# Substitutions in a minibinder directed at SsrA-binding protein

The target is the bacterial SsrA-binding protein.

Target sequence: MTRETTARNRKAWHDYEVLESLEVGIVLAGSEIKSIRDGRVYLTGSYAQFDDEGELWAIQMHVGEYPQARDNHDPHRPRKLLAHRRELLRLRRRVEEKGLTLIPLDVHFSRGRAKILLGLCRGKRQHDRREDMAKRDDERRMQAVMKSRRN

Starting binder sequence: MSVVEKFRALQREARREFREEQRRKFEELLRHLRRQGLSPAAFAKFVRLHLGHQRQKARDFREERRALRERFLRLLA

Structure prediction before any mutation:
Amino acid sequence: MTRETTARNRKAWHDYEVLESLEVGIVLAGSEIKSIRDGRVYLTGSYAQFDDEGELWAIQMHVGEYPQARDNHDPHRPRKLLAHRRELLRLRRRVEEKGLTLIPLDVHFSRGRAKILLGLCRGKRQHDRREDMAKRDDERRMQAVMKSRRN
Amino acid sequence: MSVVEKFRALQREARREFREEQRRKFEELLRHLRRQGLSPAAFAKFVRLHLGHQRQKARDFREERRALRERFLRLLA
Repeated sequence: MTRETTARNRKAWHDYEVLESLEVGIVLAGSEIKSIRDGRVYLTGSYAQFDDEGELWAIQMHVGEYPQARDNHDPHRPRKLLAHRRELLRLRRRVEEKGLTLIPLDVHFSRGRAKILLGLCRGKRQHDRREDMAKRDDERRMQAVMKSRRN
Repeated sequence: MSVVEKFRALQREARREFREEQRRKFEELLRHLRRQGLSPAAFAKFVRLHLGHQRQKARDFREERRALRERFLRLLA
């Protein structure tokens, strides 16, 4: 089947170690599928979390408004993610065991349906983040402090 | 200012920046949720999800601060 990627979370690939991934569905509202086809999707800063009832939600995922729609939805509304129950239970156990984070890595189409590649990711360890470096390179900052003692 | 004092200032700056970023993200989430007309229960649910996410980020941040301090101490030795 043809897979068409409409948005990638490039910052996540830099910021996180992706341990494994799972393709999941997403519950859309109104004209959101059209917005996604147009590439009006931004994943930077989004994450996924389980609620108390065991449902999985994408949070802070941005789907832009569709210009011709009469009843647009809030671009940042939480969106339910869909996967087989067995897969959801496994992911929940993994995330709870290690303090891992679920991150939307891309949005793509498969068989005409919008899908999310969801990554099971470890926090911001050891990533080189040149583009997002607002003086966040801990090693560089520490080495500058150490140089100040050379006397 | 000693090397130790300079390192402590670095750690304080990092903690301040982290707290400010987490506050900004939380305020952004609240703005987005308020526009959606959610029931009080749904609003509370999504706030809880975000706070859990932020607690995890705080744990990771603290671990990174500890690891950096340990490396700093080894370099002083």

All structures and binding outcomes described here are computed predictions, with no experimental measurement behind them.

1. Following Q36->R in the starting binder, which is the initial reference, the complex is predicted to be far less stable. Binder Q36, in helix 1, rests against target D74 and R77, whereas the variant cannot be placed reliably. A longer, positively charged side chain may be poorly tolerated beside target R77.

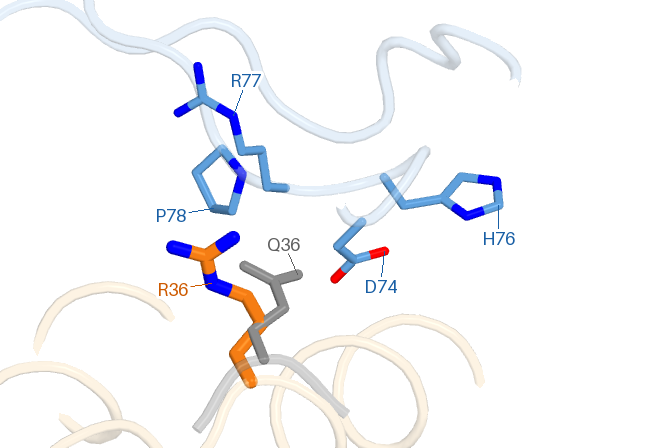
Q36->R is shown with the old side chain in gray, the new one in orange and target D74, H76, R77 and P78 in blue. The close-ups each come from a single predicted structure, whose polar contacts are dashed; the text counts only contacts that most of the models share.

2. K6->S/R71->H merits attention because it leaves predicted binding about the same. In helix 1, serine gives up the lysine's hydrogen bond to target S148 and only grazes V145. In helix 2, histidine loses the arginine's salt bridge to target E139 and most of its contact with M142. These interactions appear dispensable, and the reference is unchanged.

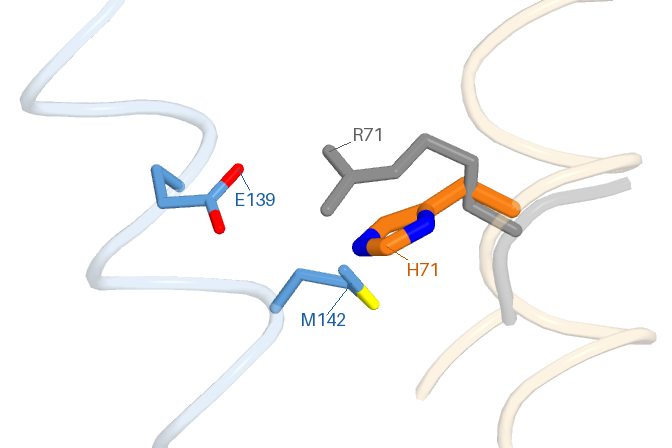
R71->H is shown with target E139 and M142.

3. Once L10->E/F46->Y is introduced, the design is expected to bind far more weakly, and no dependable complex emerges. Binder L10, in helix 1, lies against target R141, while binder F46, in helix 2, meets target W57, I59 and P78. A tyrosine hydroxyl may suit that nonpolar patch poorly, although the glutamate could also be responsible.

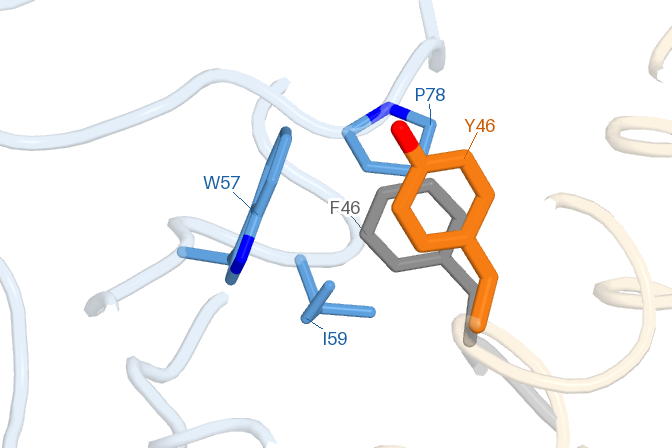
F46->Y is shown with target W57, I59 and P78.

4. Following K57->Q/R65->N, both in helix 2, the modelled complex is more stable. Binder position 57 brushes target Y16 before and after, while position 65 exchanges a salt bridge with target D138 for a hydrogen bond to R130. The binder also shifts: its L10 moves from target R141 to M133, its H50 and L68 gain packing against target Y47 and R130, and its K6 and F7 lose packing against target V145 and M142. Neither substitution can be credited alone, and both enter the new reference.

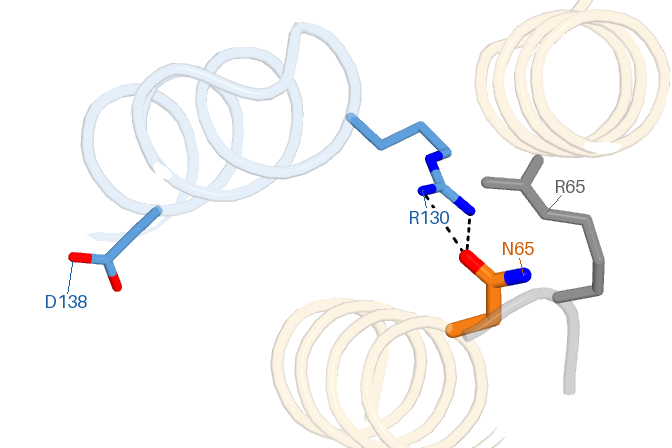
R65->N is shown with target R130 and D138.

5. R48->L/L49->F is of interest because it greatly impairs predicted binding, leaving the binder's placement uncertain. In helix 2 of the reference, R48 only skims target D52, but L49 fits against target Q49, D51 and W57. An aromatic ring may be too bulky there, though its effect cannot be separated from the loss of the arginine's charge.

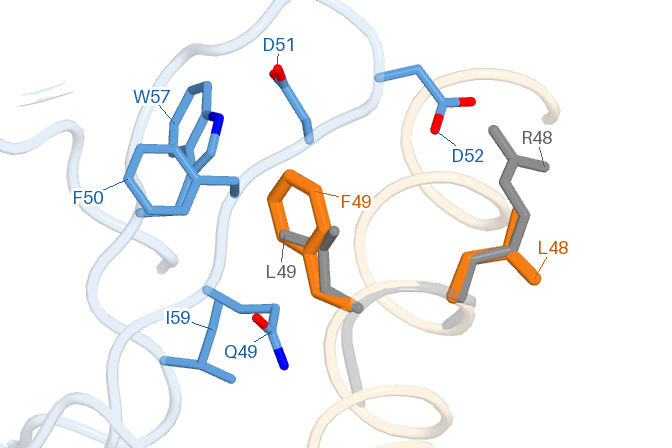
R48->L/L49->F is overlaid on the reference pose, with target Q49, F50, D51, D52, W57 and I59.

6. Once K45->T is introduced, the design becomes a far weaker binder in the prediction. Binder K45, in helix 2, forms a salt bridge with target D51, and the variant has no well-defined bound arrangement. Threonine is short, uncharged and less favorable in a helix, so the lysine's reach and charge probably matter.

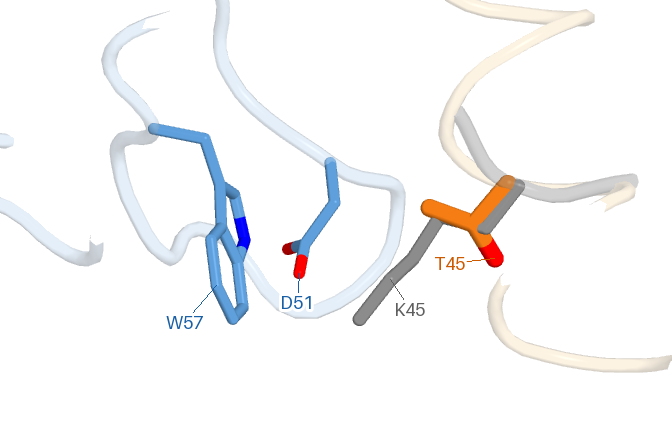
K45->T is overlaid on the reference pose, with target D51 and W57.

7. Following H32->L/L49->N, the computed complex is far less stable, and its geometry is unresolved. Binder H32, in helix 1, hydrogen-bonds to target Q60 and leans on H76. Leucine cannot make that bond, while asparagine at binder position 49 offers less nonpolar surface to target W57. Either change could account for the decline.

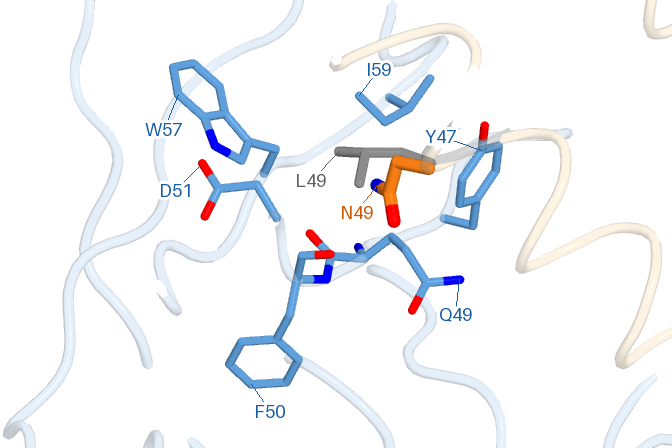
L49->N is overlaid on the reference pose, with target Y47, Q49, F50, D51, W57 and I59.

8. E28->S is worth examining because it impairs modelled binding. Binder E28, in helix 1, makes only glancing contact with target Q60, and serine makes no lasting contact. However, binder L29 loses its packing against target Q60, binder H32 loses its hydrogen bond to the same residue, and binder F46 parts from target I59. Position 28 may therefore help indirectly to seat its neighbors.

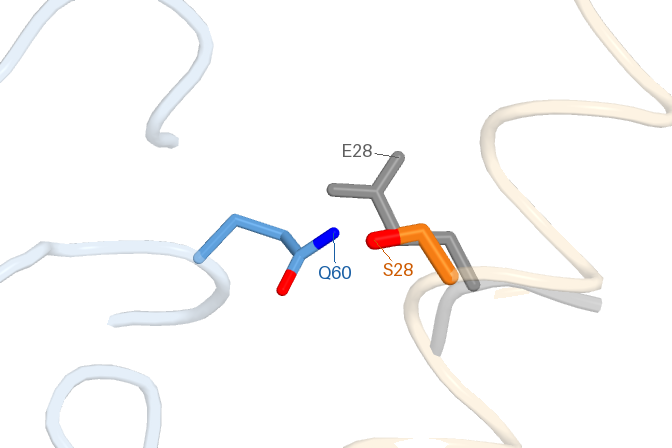
E28->S is shown with target Q60.

9. Once L29->T/F46->A is introduced, predicted binding becomes far weaker, with no trustworthy placement on the target. In the reference, L29 of helix 1 contacts target Q60, and F46 covers target W57, I59 and P78. Both replacements are smaller, so lost packing is a plausible cause, though the share of each is unknown.

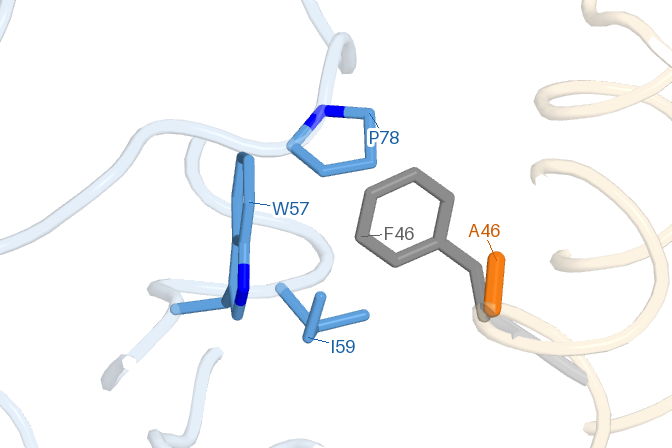
F46->A is overlaid on the reference pose, with target W57, I59 and P78.

10. Following Q36->S, the complex is expected to be less stable. Serine hydrogen-bonds to target D74 but lacks the glutamine's packing against D74 and R77. Also lost are the hydrogen bond from binder H32 to target Q60, the salt bridge from binder R35 to target D74 and the contact of binder L49 with target W57. The new bond apparently does not compensate.

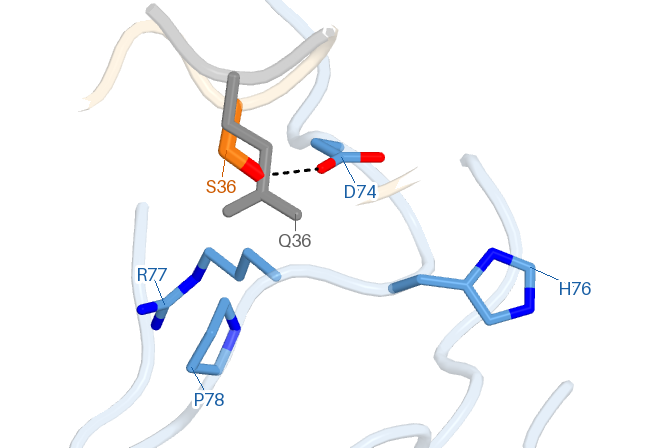
Q36->S is shown with target D74, H76, R77 and P78.

11. N65->R/L75->M, in helix 2, merits attention because it hardly moves predicted binding. Arginine recovers the salt bridge to target D138 in place of the hydrogen bond to R130. Where leucine met target D138, methionine lies against M142 and M146 and makes a backbone hydrogen bond to R149. As the binder shifts, it gains contacts with target V145, S148 and R149 but loses others with R130, E131 and M133. The exchanges seem to balance, and the reference is retained.

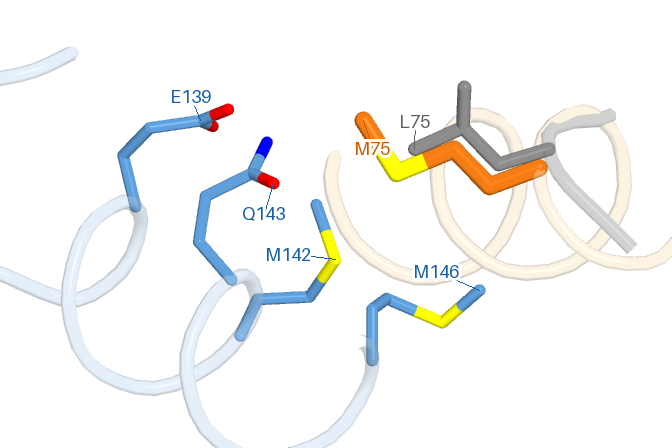
L75->M is shown with target E139, M142, Q143 and M146, with the previous binder overlaid on the new pose.

12. Once A14->Y/Q36->W is introduced in helix 1, the design is computed to bind far more weakly, and its new contacts cannot be assigned. Binder A14 scarcely reaches target R130, while binder Q36 sits against target D74 and R77. Either large ring could crowd the interface, and the earlier single substitutions already suggest that position 36 is sensitive.

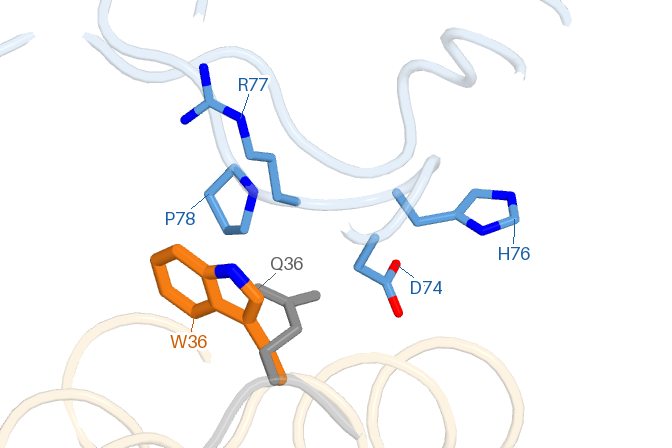
Q36->W is overlaid on the reference pose, with target D74, H76, R77 and P78.

13. Following L49->H/L68->D, the predicted complex is far less stable and has no reliable structure. Histidine brings a polar ring to the site where binder L49 meets target Q49, D51 and W57. Further along helix 2, aspartate replaces a leucine lying against target R130 and E131. The loss of nonpolar packing at either site may contribute.

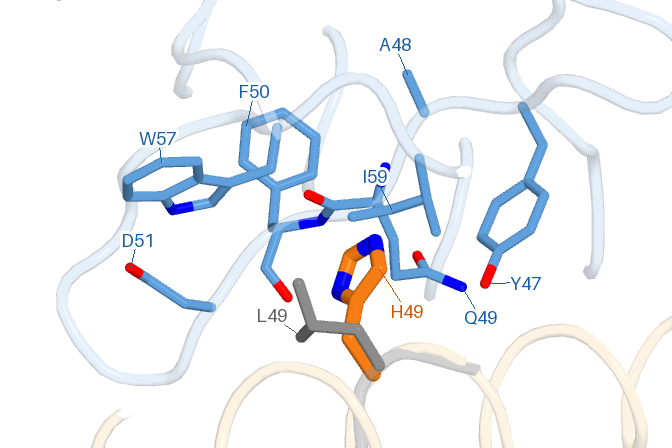
L49->H is overlaid on the reference pose, with target Y47, A48, Q49, F50, D51, W57 and I59.

14. E28->N/N65->E is of interest because it improves predicted binding. Binder N28 grazes target Q60 much as the glutamate did, and binder E65 gives up the hydrogen bond to target R130 without finding a steady partner. The binder shifts, and its L10 and L68 leave target M133 and R130. These contacts do not explain the gain. Both substitutions are carried into the reference.

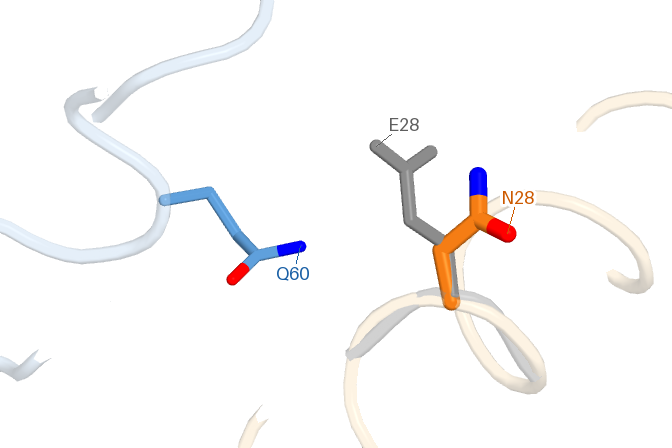
E28->N is shown with target Q60, with the previous binder overlaid on the new pose.

15. Once H32->M/E63->F is introduced, modelled binding becomes far weaker. Methionine spreads over target D74, H76, R77 and P78 but lacks the histidine's hydrogen bond to Q60. In helix 2, phenylalanine reaches target Q126 from a position that had no persistent contact. The binder moves, and its E17 gains a salt bridge to target R141, while its L29, Q36 and H50 lose packing against target Q60, D74 and Y47, respectively. The added contacts seem a poor exchange for those displaced.

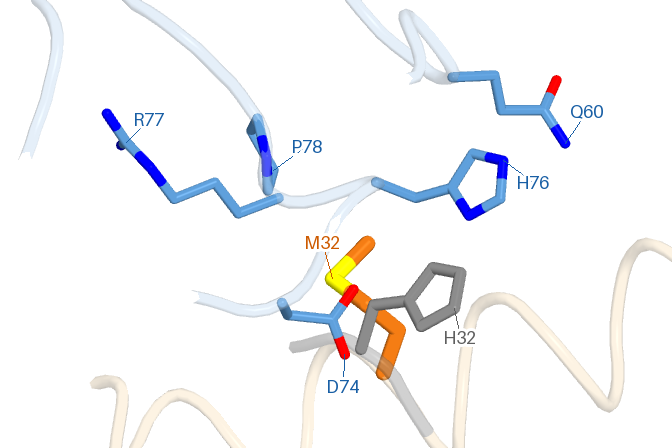
H32->M is shown with target Q60, D74, H76, R77 and P78.

16. Following F46->M/L49->D, the complex is predicted to be far less stable, with no convincing binding mode. A flexible chain replaces the ring against target W57, I59 and P78, and a carboxylate replaces the leucine beside target Q49, D51 and W57. Poorer packing and repulsion from target D51 are both plausible causes.

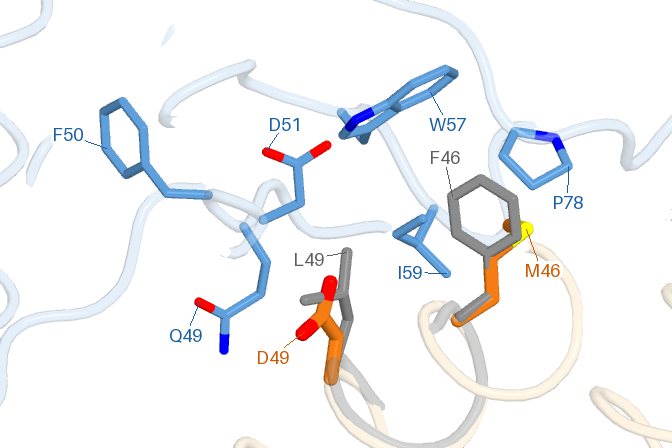
F46->M/L49->D is overlaid on the reference pose, with target Q49, F50, D51, W57, I59 and P78.

17. D60->I is worth examining because it improves computed binding. Binder D60, in helix 2, only brushes target G123, whereas isoleucine settles against G99 and T101. Nearby, binder H53 gains packing against target Q49, and binder Q56 hydrogen-bonds to that residue and rests on target T101. A nonpolar side chain probably fits this surface better and helps seat the adjoining turns of the helix. This variant becomes the reference.

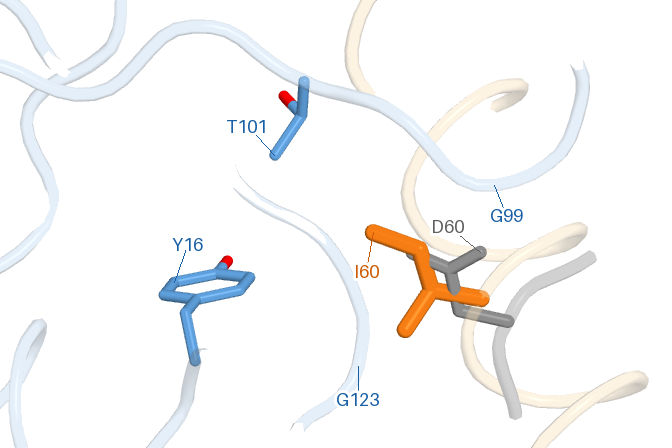
D60->I is shown with target Y16, G99, T101 and G123.

The best design overall is variant 17, which carries E28->N/K57->Q/D60->I/R65->E relative to the starting binder and is predicted to bind far better than it.

Final binder sequence: MSVVEKFRALQREARREFREEQRRKFENLLRHLRRQGLSPAAFAKFVRLHLGHQRQQARIFREEERALRERFLRLLA

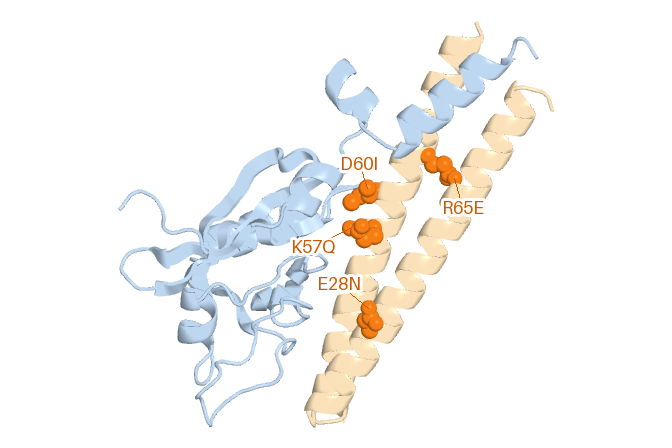
The whole final complex is shown with the target in pale blue, the binder in pale orange and the side chains that differ from the start as orange spheres.

The predictions favor a binder whose helix 2 presents an aromatic F46 and an aliphatic L49 around target W57, with a long, positive K45 paired with target D51. In helix 1, they favor L29 and a hydrogen-bonding H32 at target Q60, and a neutral, polar Q36 against target D74 and R77. Single substitutions support the choices at binder positions 36 and 45, while the evidence for 29, 32, 46 and 49 comes from paired changes. The one gain traceable to a single substitution is the nonpolar isoleucine at binder position 60, facing target G99 and T101.

Binder N28, Q57 and E65 are favored only as members of pairs, although Q57 hydrogen-bonds to target Y16 in the final model. Binder F7, L68, F72 and L75 supply nonpolar packing around target M142, but contacts in this region rearrange between variants, and binder K6 and R71 appear replaceable. The predictions argue against arginine or serine at binder position 36, threonine at 45 and serine at 28. Less directly, they also disfavor removing the hydrogen bond at position 32 or altering the size or polarity of positions 46 and 49.